Mutating a minibinder against a GNAT superfamily N-acetyltransferase

The target was a GNAT superfamily N-acetyltransferase from Micromonosporaceae.

Target sequence: MNGSSTPRPRRATLDDVRSVVYLLELMHDENATARDTGPEDAALLAEILAQTGRELLVIEDPDGRVAGTVDVVITRNLSRNRSPWAIVENLVVRPEERGRGYGRALMEEAARIATAAGCYKIQLVSNNARREAHGLYRSLGFNADVSGFRRYLSPVRHY

Starting binder sequence: SSLSNEEKERKLRRLLETLREALERLRRRGRRGAEPDPDEDRQVFRDVIEAVELIYELDSPDSRKRELLRELAAVDREIQELREAARQ

Predicted starting complex, target first:
């Protein structure tokens, strides 16, 4: 059967914990290998899944494997006629699955969710070195007309 | 912890049953348009966490643990969907 169409992203569930952890590690180390997850990982995922305004999405490849993820935070707001706004973090697709439209599908679903929640904007900050991703964001209607500023508050290398 | 593997499995089964009962209560509250109950929401979360811990503590093959986690995930997913719908 011809099963090559890109499926629609879905919300993560607790049984995605290993896949999601692996994908997030790939963001920081392209040579990461899947590790066994522990109860701490699953408990944190359970907390995230119960968090109001948090939408952790995954997308499956045709074989049912999780190929990518994105995290959407919807923030309540007293400004803009009390319209919320959304922040996107942690967009990642497995390297061997890139070029198949998964990143686009994830971002389109994030935008749909944000729109349905009444958000007046959806925003992200992207490393300047990620030029292919910037092309995707522009094609989805993101503007780069503002400066993004980022300050690291803790020593992340202490892993 | 100090529970036997058999006791852990029985406790896990009771937790899953409790969560399914909570899911049914949430379905009824949604149909009536009732307000969320924060105490029930907190108890559901504690039950999910305890179930996760028991699954990882079981002396069972990884395939069995994944099966149990899928079962728990299915119940939790429905609960979260109902909570999300009630937010509207």
């Amino acid at each position: 059967m011809n099963g090559s169409s890109t499926p629609r992203p879905r919300r993560a569930t607790l049984d995605d914990v290993r896949s999601v952890v692996y994908l997030l590690e790939l963001m920081h180390d392209e040579n990461a290998t899947a590790r066994d997850t522990g109860p701490e990982d699953a408990a944190l995922l359970a907390e995230i899944l119960a968090q109001t305004g948090r939408e952790l999405l995954v997308i499956e490849d045709p074989d049912g494997r999780v190929a990518g993820t994105v995290d959407v935070v919807i923030t309540r707001n007293l400004s803009r006629n009390r319209s919320p706004w959304a922040i996107v973090e942690n967009l990642v697709v497995r390297p061997e699955e890139r070029g198949r439209g998964y990143g686009r599908a994830l971002m389109e679903e994030a935008a749909r969710i944000a729109t349905a929640a009444g958000c007046y904007k959806i925003q992200l900050v992207s490393n300047n070195a990620r030029r292919e991703a910037h092309g995707l964001y522009r094609s989805l209607g993101f503007n780069a007309d503002v400066s993004g500023f980022r300050r690291y508050l803790s020593p992340v290398r202490h892993y | 912890s100090s529970l036997s593997n058999e006791e852990k499995e029985r406790k896990l089964r009771r937790l899953l049953e409790t969560l399914r009962e909570a899911l049914e209560r949430l379905r009824r509250r949604g149909r009536r348009g009732a307000e969320p109950d924060p105490d029930e929401d907190r108890q559901v979360f504690r039950d999910v966490i305890e179930a996760v811990e028991l699954i990882y503590e079981l002396d069972s093959p990884d395939s069995r643990k994944r099966e149990l986690l899928r079962e728990l995930a299915a119940v939790d997913r429905e609960i979260q969907e109902l909570r999300e719908a009630a937010r509207q």

All structures and effects on binding here were computed predictions, not measurements.

Round 1 evaluated A73->N, and the computed call was unfavorable. A73, on the binder's third helix, had rested against target L14 and D15, and the variant could not be placed reliably. Asparagine may have been too bulky for a spot that a methyl group had filled. The starting sequence remained the working design.

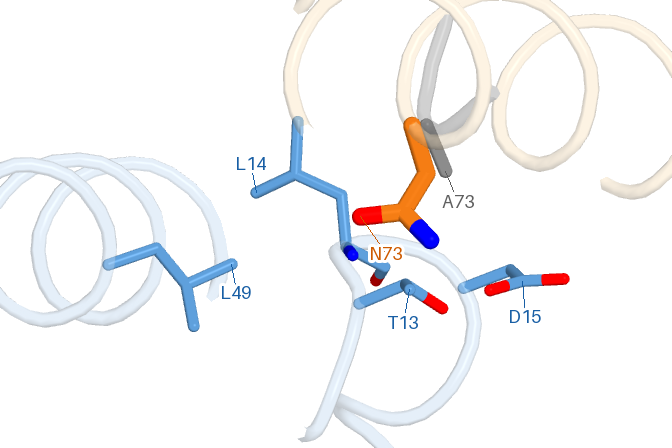
A73->N on the earlier pose beside target T13, L14 and D15, with the old side chain gray, the new one orange and target residues blue. Only one of the repeated predictions is pictured each time, with dashes for its possible hydrogen bonds; the description keeps to bonds found in a majority of the models.

In round 2, the F45->Y + E84->Q variant was predicted to engage the target less strongly than the working design. F45, on the binder's second helix, had touched target E47 and A50, while binder E84, on the third, sat near the like-charged target E55. No dependable complex emerged. Burying a tyrosine hydroxyl could have cost more than removing the charge saved, but the two effects were not separated. Neither mutation was kept.

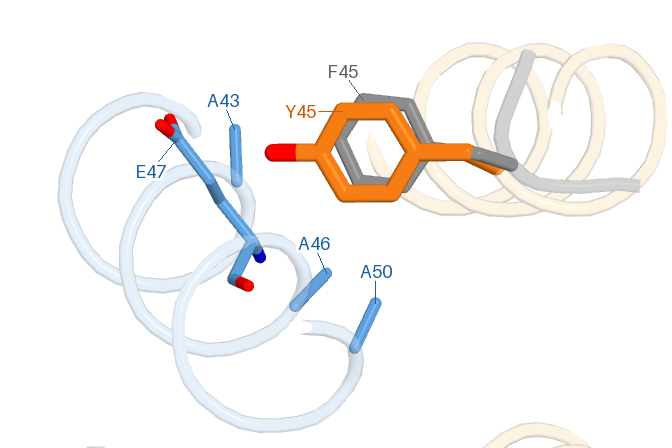
F45->Y on the earlier pose, with target A43, A46, E47 and A50.

Round 3 tried V52->L, which bound about as well as the working design in the prediction. Valine and leucine at this second-helix position both leaned on target A42, so the extra carbon found no new partner. Valine stayed.

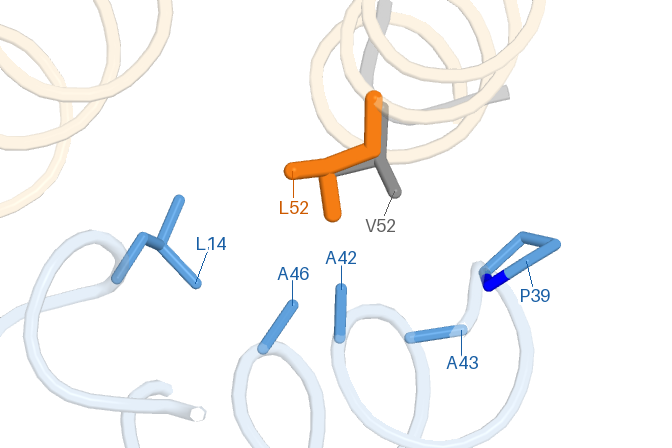
V52->L among target L14, P39, A42, A43 and A46.

In round 4, introducing E53->Y + R77->Q increased the predicted affinity. Binder E53, on the second helix, had made no steady contact, whereas tyrosine lay against target P39. On the third helix, glutamine kept arginine's contact with target T13. Binder V52 also reached target P39, and binder R70 formed a salt bridge with target D15. Aromatic rings often pack well against proline, a plausible source of the gain, though neither mutation was tested alone. Both entered the working design.

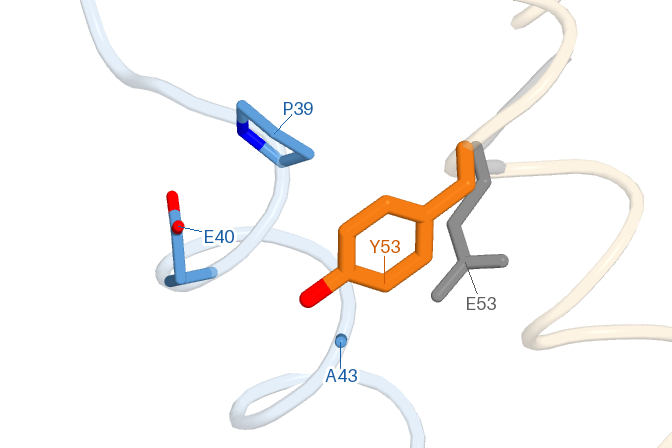
E53->Y beside target P39, E40 and A43.

Round 5 assessed V52->L + L72->F, and the computed verdict was strongly unfavorable. Binder V52 had contacted target P39 and A42, and L72, on the binder's third helix, had met target L14. The variant had no trustworthy placement and was dropped. Leucine's neutrality in round 3 pointed toward crowding by the phenylalanine, but that test predated the neighboring binder Y53, so either mutation could have been responsible.

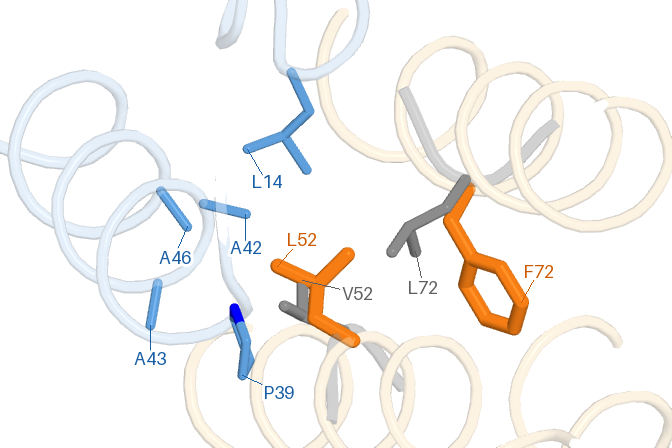
V52->L + L72->F on the earlier pose, with target L14, P39 and A42.

The round 6 variant, V52->K + E84->H, was expected to engage the target far less strongly than the working design. Lysine put a long, charged side chain where valine had covered the nonpolar target P39 and A42, and histidine removed the acid near target E55. The cost of burying a charge seemed the likelier cause, although the uncertain pose and the paired mutations left this an inference. The pair was discarded.

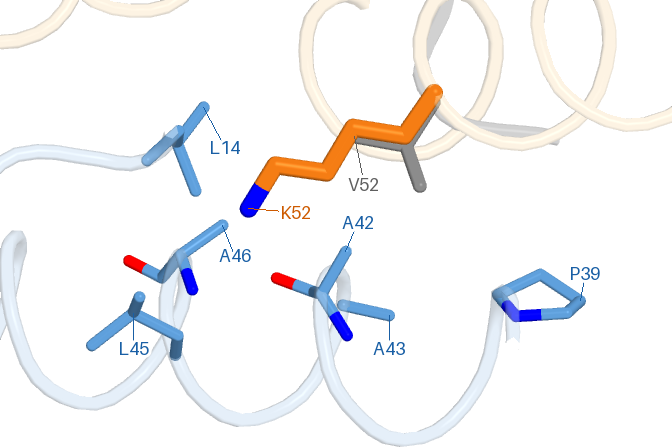
V52->K on the earlier pose, near target L14, P39, A42 and A46.

In round 7, D76->I was modelled to bind far worse than the working design. The aspartate, on the binder's third helix, had packed against target L14, while isoleucine only grazed target L49. Along the same helix, binder A73 lost target D15, binder Q77 lost target T13, and binder Q80 traded its contact with target A50 for a hydrogen bond to the backbone of target L49. The branched, more hydrophobic side chain apparently disturbed how the helix was seated. Aspartate was retained.

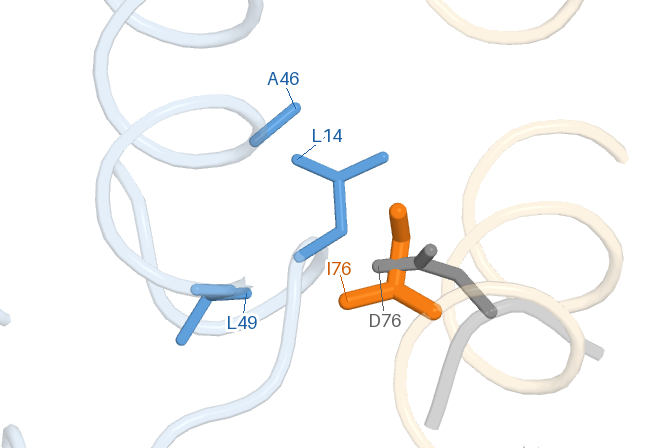
D76->I with target L14, A46 and L49.

Introducing V48->L + Y53->F in round 8 left the predicted affinity about unchanged. At binder position 48, on the second helix, both side chains merely brushed target L14 and A46. Phenylalanine preserved the contact with target P39, suggesting that the ring mattered more than the hydroxyl. Binder R83 lost its hydrogen bond to the backbone of target A50, with no evident net cost. The working design stood.

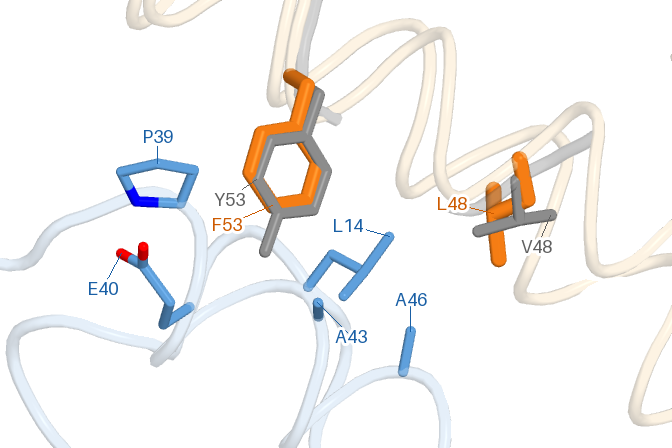
V48->L + Y53->F with target L14, P39, A43 and A46.

Round 9 examined V48->I, and the computed call was strongly unfavorable. Valine had made only glancing contact with target L14 and A46, yet the isoleucine variant found no reliable binding position. Those faint contacts did not explain so large a loss. The mutation was set aside.

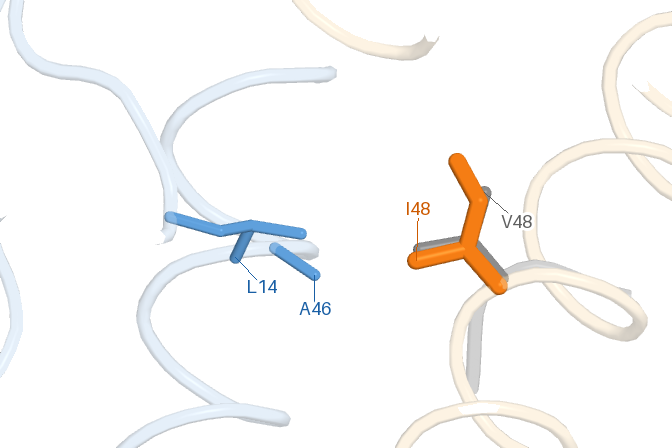
V48->I on the earlier pose, facing target L14 and A46.

In round 10, Y53->F + R66->L was predicted to engage the target much more weakly than the working design. Binder Y53 had lain on target P39, and binder R66, on the third helix, had only just reached target D15. The variant's contacts were uncertain. Since phenylalanine had been tolerated in round 8, losing a positive charge near the target's aspartate was a possible cause, but R66->L was never isolated. Neither was carried forward.

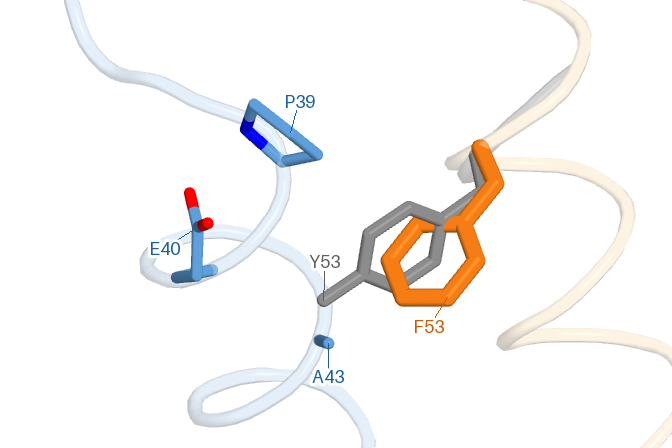
Y53->F on the earlier pose, beside target P39, E40 and A43.

Next to the working design, round 11's A73->N + Q80->V bound far worse in the prediction. Binder A73 had sat against target L14 and D15, and binder Q80, two turns along the helix, against target L49 and A50. No convincing complex formed, and the pair was rejected. Asparagine had already been unfavorable alone, and the shorter valine may also have fallen out of reach of glutamine's partners.

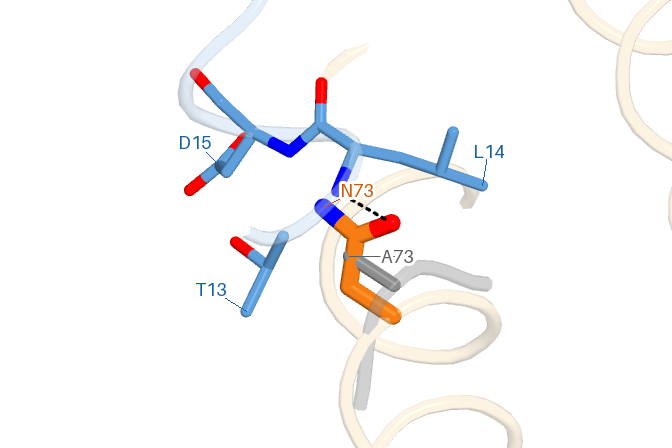
A73->N with target T13, L14 and D15.

In round 12, introducing A73->W sharply decreased the computed affinity. With the largest side chain replacing the methyl group against target L14 and D15, the binder could no longer be positioned with confidence. Together with the asparagine results, this suggested little room between the helix and the target here. Alanine stayed.

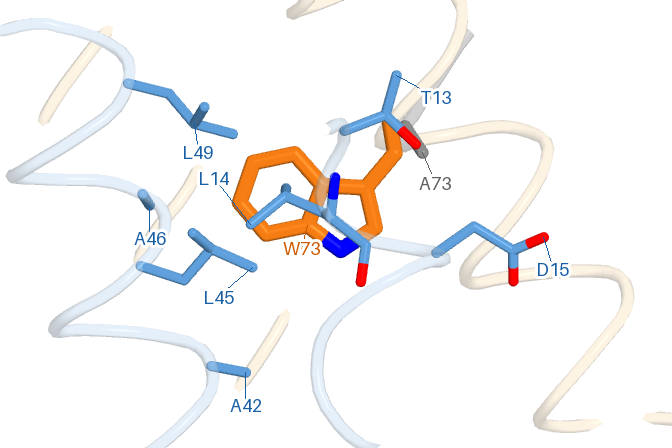
A73->W on the earlier pose, among target T13, L14, D15 and L49.

Round 13 evaluated F45->L, and the predicted effect was favorable. In the working design, binder F45 had contacted target A46 and E47. Leucine kept both and added target A50, while binder E84 gained a salt bridge with target R11. A smaller, more flexible hydrophobic side chain may have fitted this alanine-rich helix face better than an aromatic ring did. L45 joined the working design.

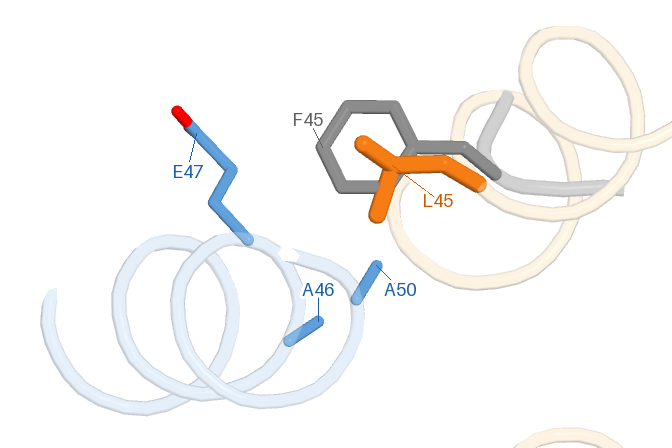
F45->L against target A46, E47 and A50.

In round 14, the A73->S + E84->R variant was modelled to engage the target more strongly than the working design. Serine kept alanine's packing against target L14 and D15 and added hydrogen bonds to their backbone and to target T13. Backbone groups at the start of a helix often lack partners, and serine was presumably small enough to supply one where asparagine and tryptophan had not fitted. Binder R84 still touched target R11, but the salt bridge gave way to a pairing of like charges, while the repulsion with target E55 disappeared. The contacts made serine the easier explanation, though no variant isolated it. Both mutations were carried forward.

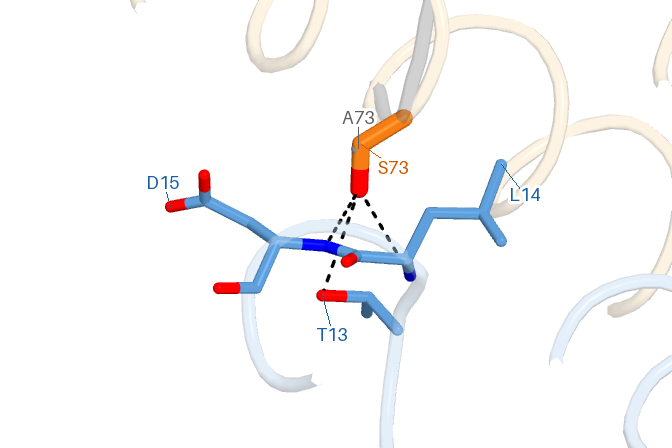
A73->S beside target T13, L14 and D15.

Round 15 tried I49->H + V52->G, which was expected to bind far worse than the working design. On the binder's second helix, I49 had covered target A43 and E47, and binder V52 had covered target P39 and A42. The variant had no dependable pose and was dropped. Histidine is more polar than isoleucine, and glycine removes the side chain and tends to loosen helices, so either could have undermined this hydrophobic patch.

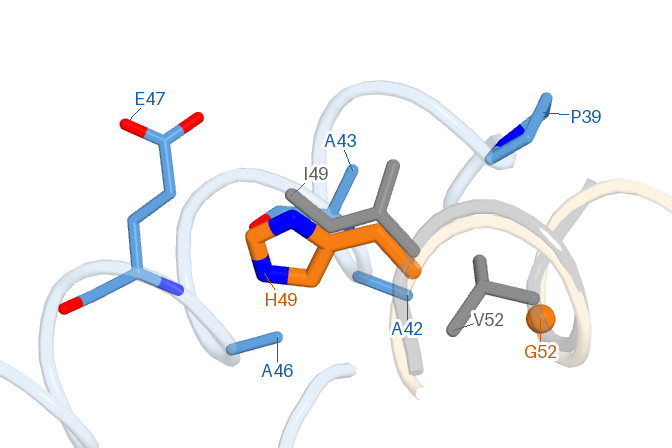
I49->H + V52->G on the earlier pose, with target P39, A42, A43 and E47.

In round 16, introducing V48->I left the predicted affinity essentially unchanged. Isoleucine, like valine, only skimmed target L14 and A46, and it was not adopted. The same mutation had been very costly in round 9, before binder positions 45, 73 and 84 changed. Its effect seemed to depend on the surrounding sequence, for reasons the contacts did not reveal.

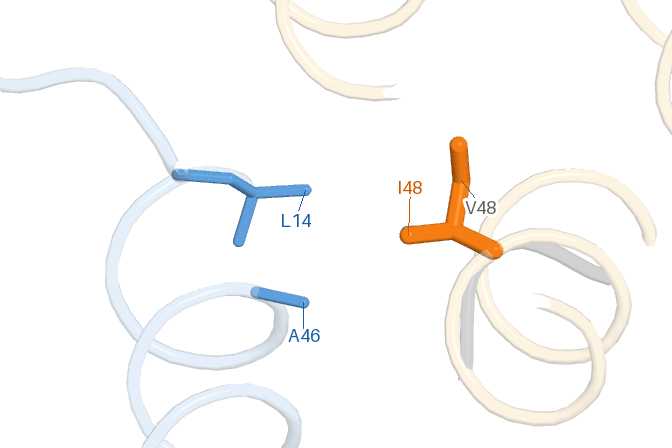
V48->I with target L14 and A46.

The best design overall came from round 14 and carried F45->L + E53->Y + A73->S + R77->Q + E84->R. It was predicted to bind far better than the starting binder, with a confidently modelled interface.

Final binder sequence: SSLSNEEKERKLRRLLETLREALERLRRRGRRGAEPDPDEDRQVLRDVIEAVYLIYELDSPDSRKRELLRELSAVDQEIQELRRAARQ

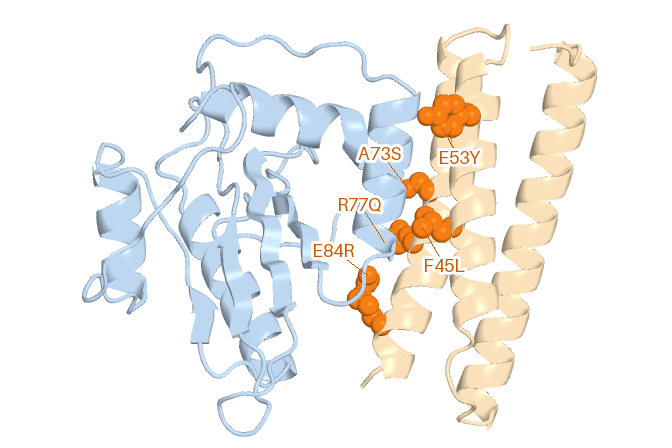
The whole final complex, with the target pale blue, the binder pale orange and side chains that differ from the start as orange spheres.

The predictions favored a binder that met this target with two helices. The second helix presented a largely hydrophobic face to the target stretch from G38 to A50. Medium-sized aliphatic side chains suited binder positions 45, 49 and 52, and aromatic rings at binder positions 53 and 56 lay against target P39.

On the third helix, the favored face was more polar. A small hydrogen-bonding residue, binder S73, fitted against target T13, L14 and D15, with binder L72 and D76 on target L14 and binder Q77 on target T13. Farther along, binder Q80 packed against target L49 and A50, and binder R83 and R87 hydrogen-bonded to the target's A50 backbone and T52, respectively. The best charge at binder position 84 remained unsettled.

The predictions argued against larger residues at binder position 73 and isoleucine at 76, and showed no gain from enlarging 48. Less certainly, because the mutations came in pairs, they also disfavored tyrosine at 45, histidine at 49, lysine or glycine at 52, leucine at 66, phenylalanine at 72 and valine at 80.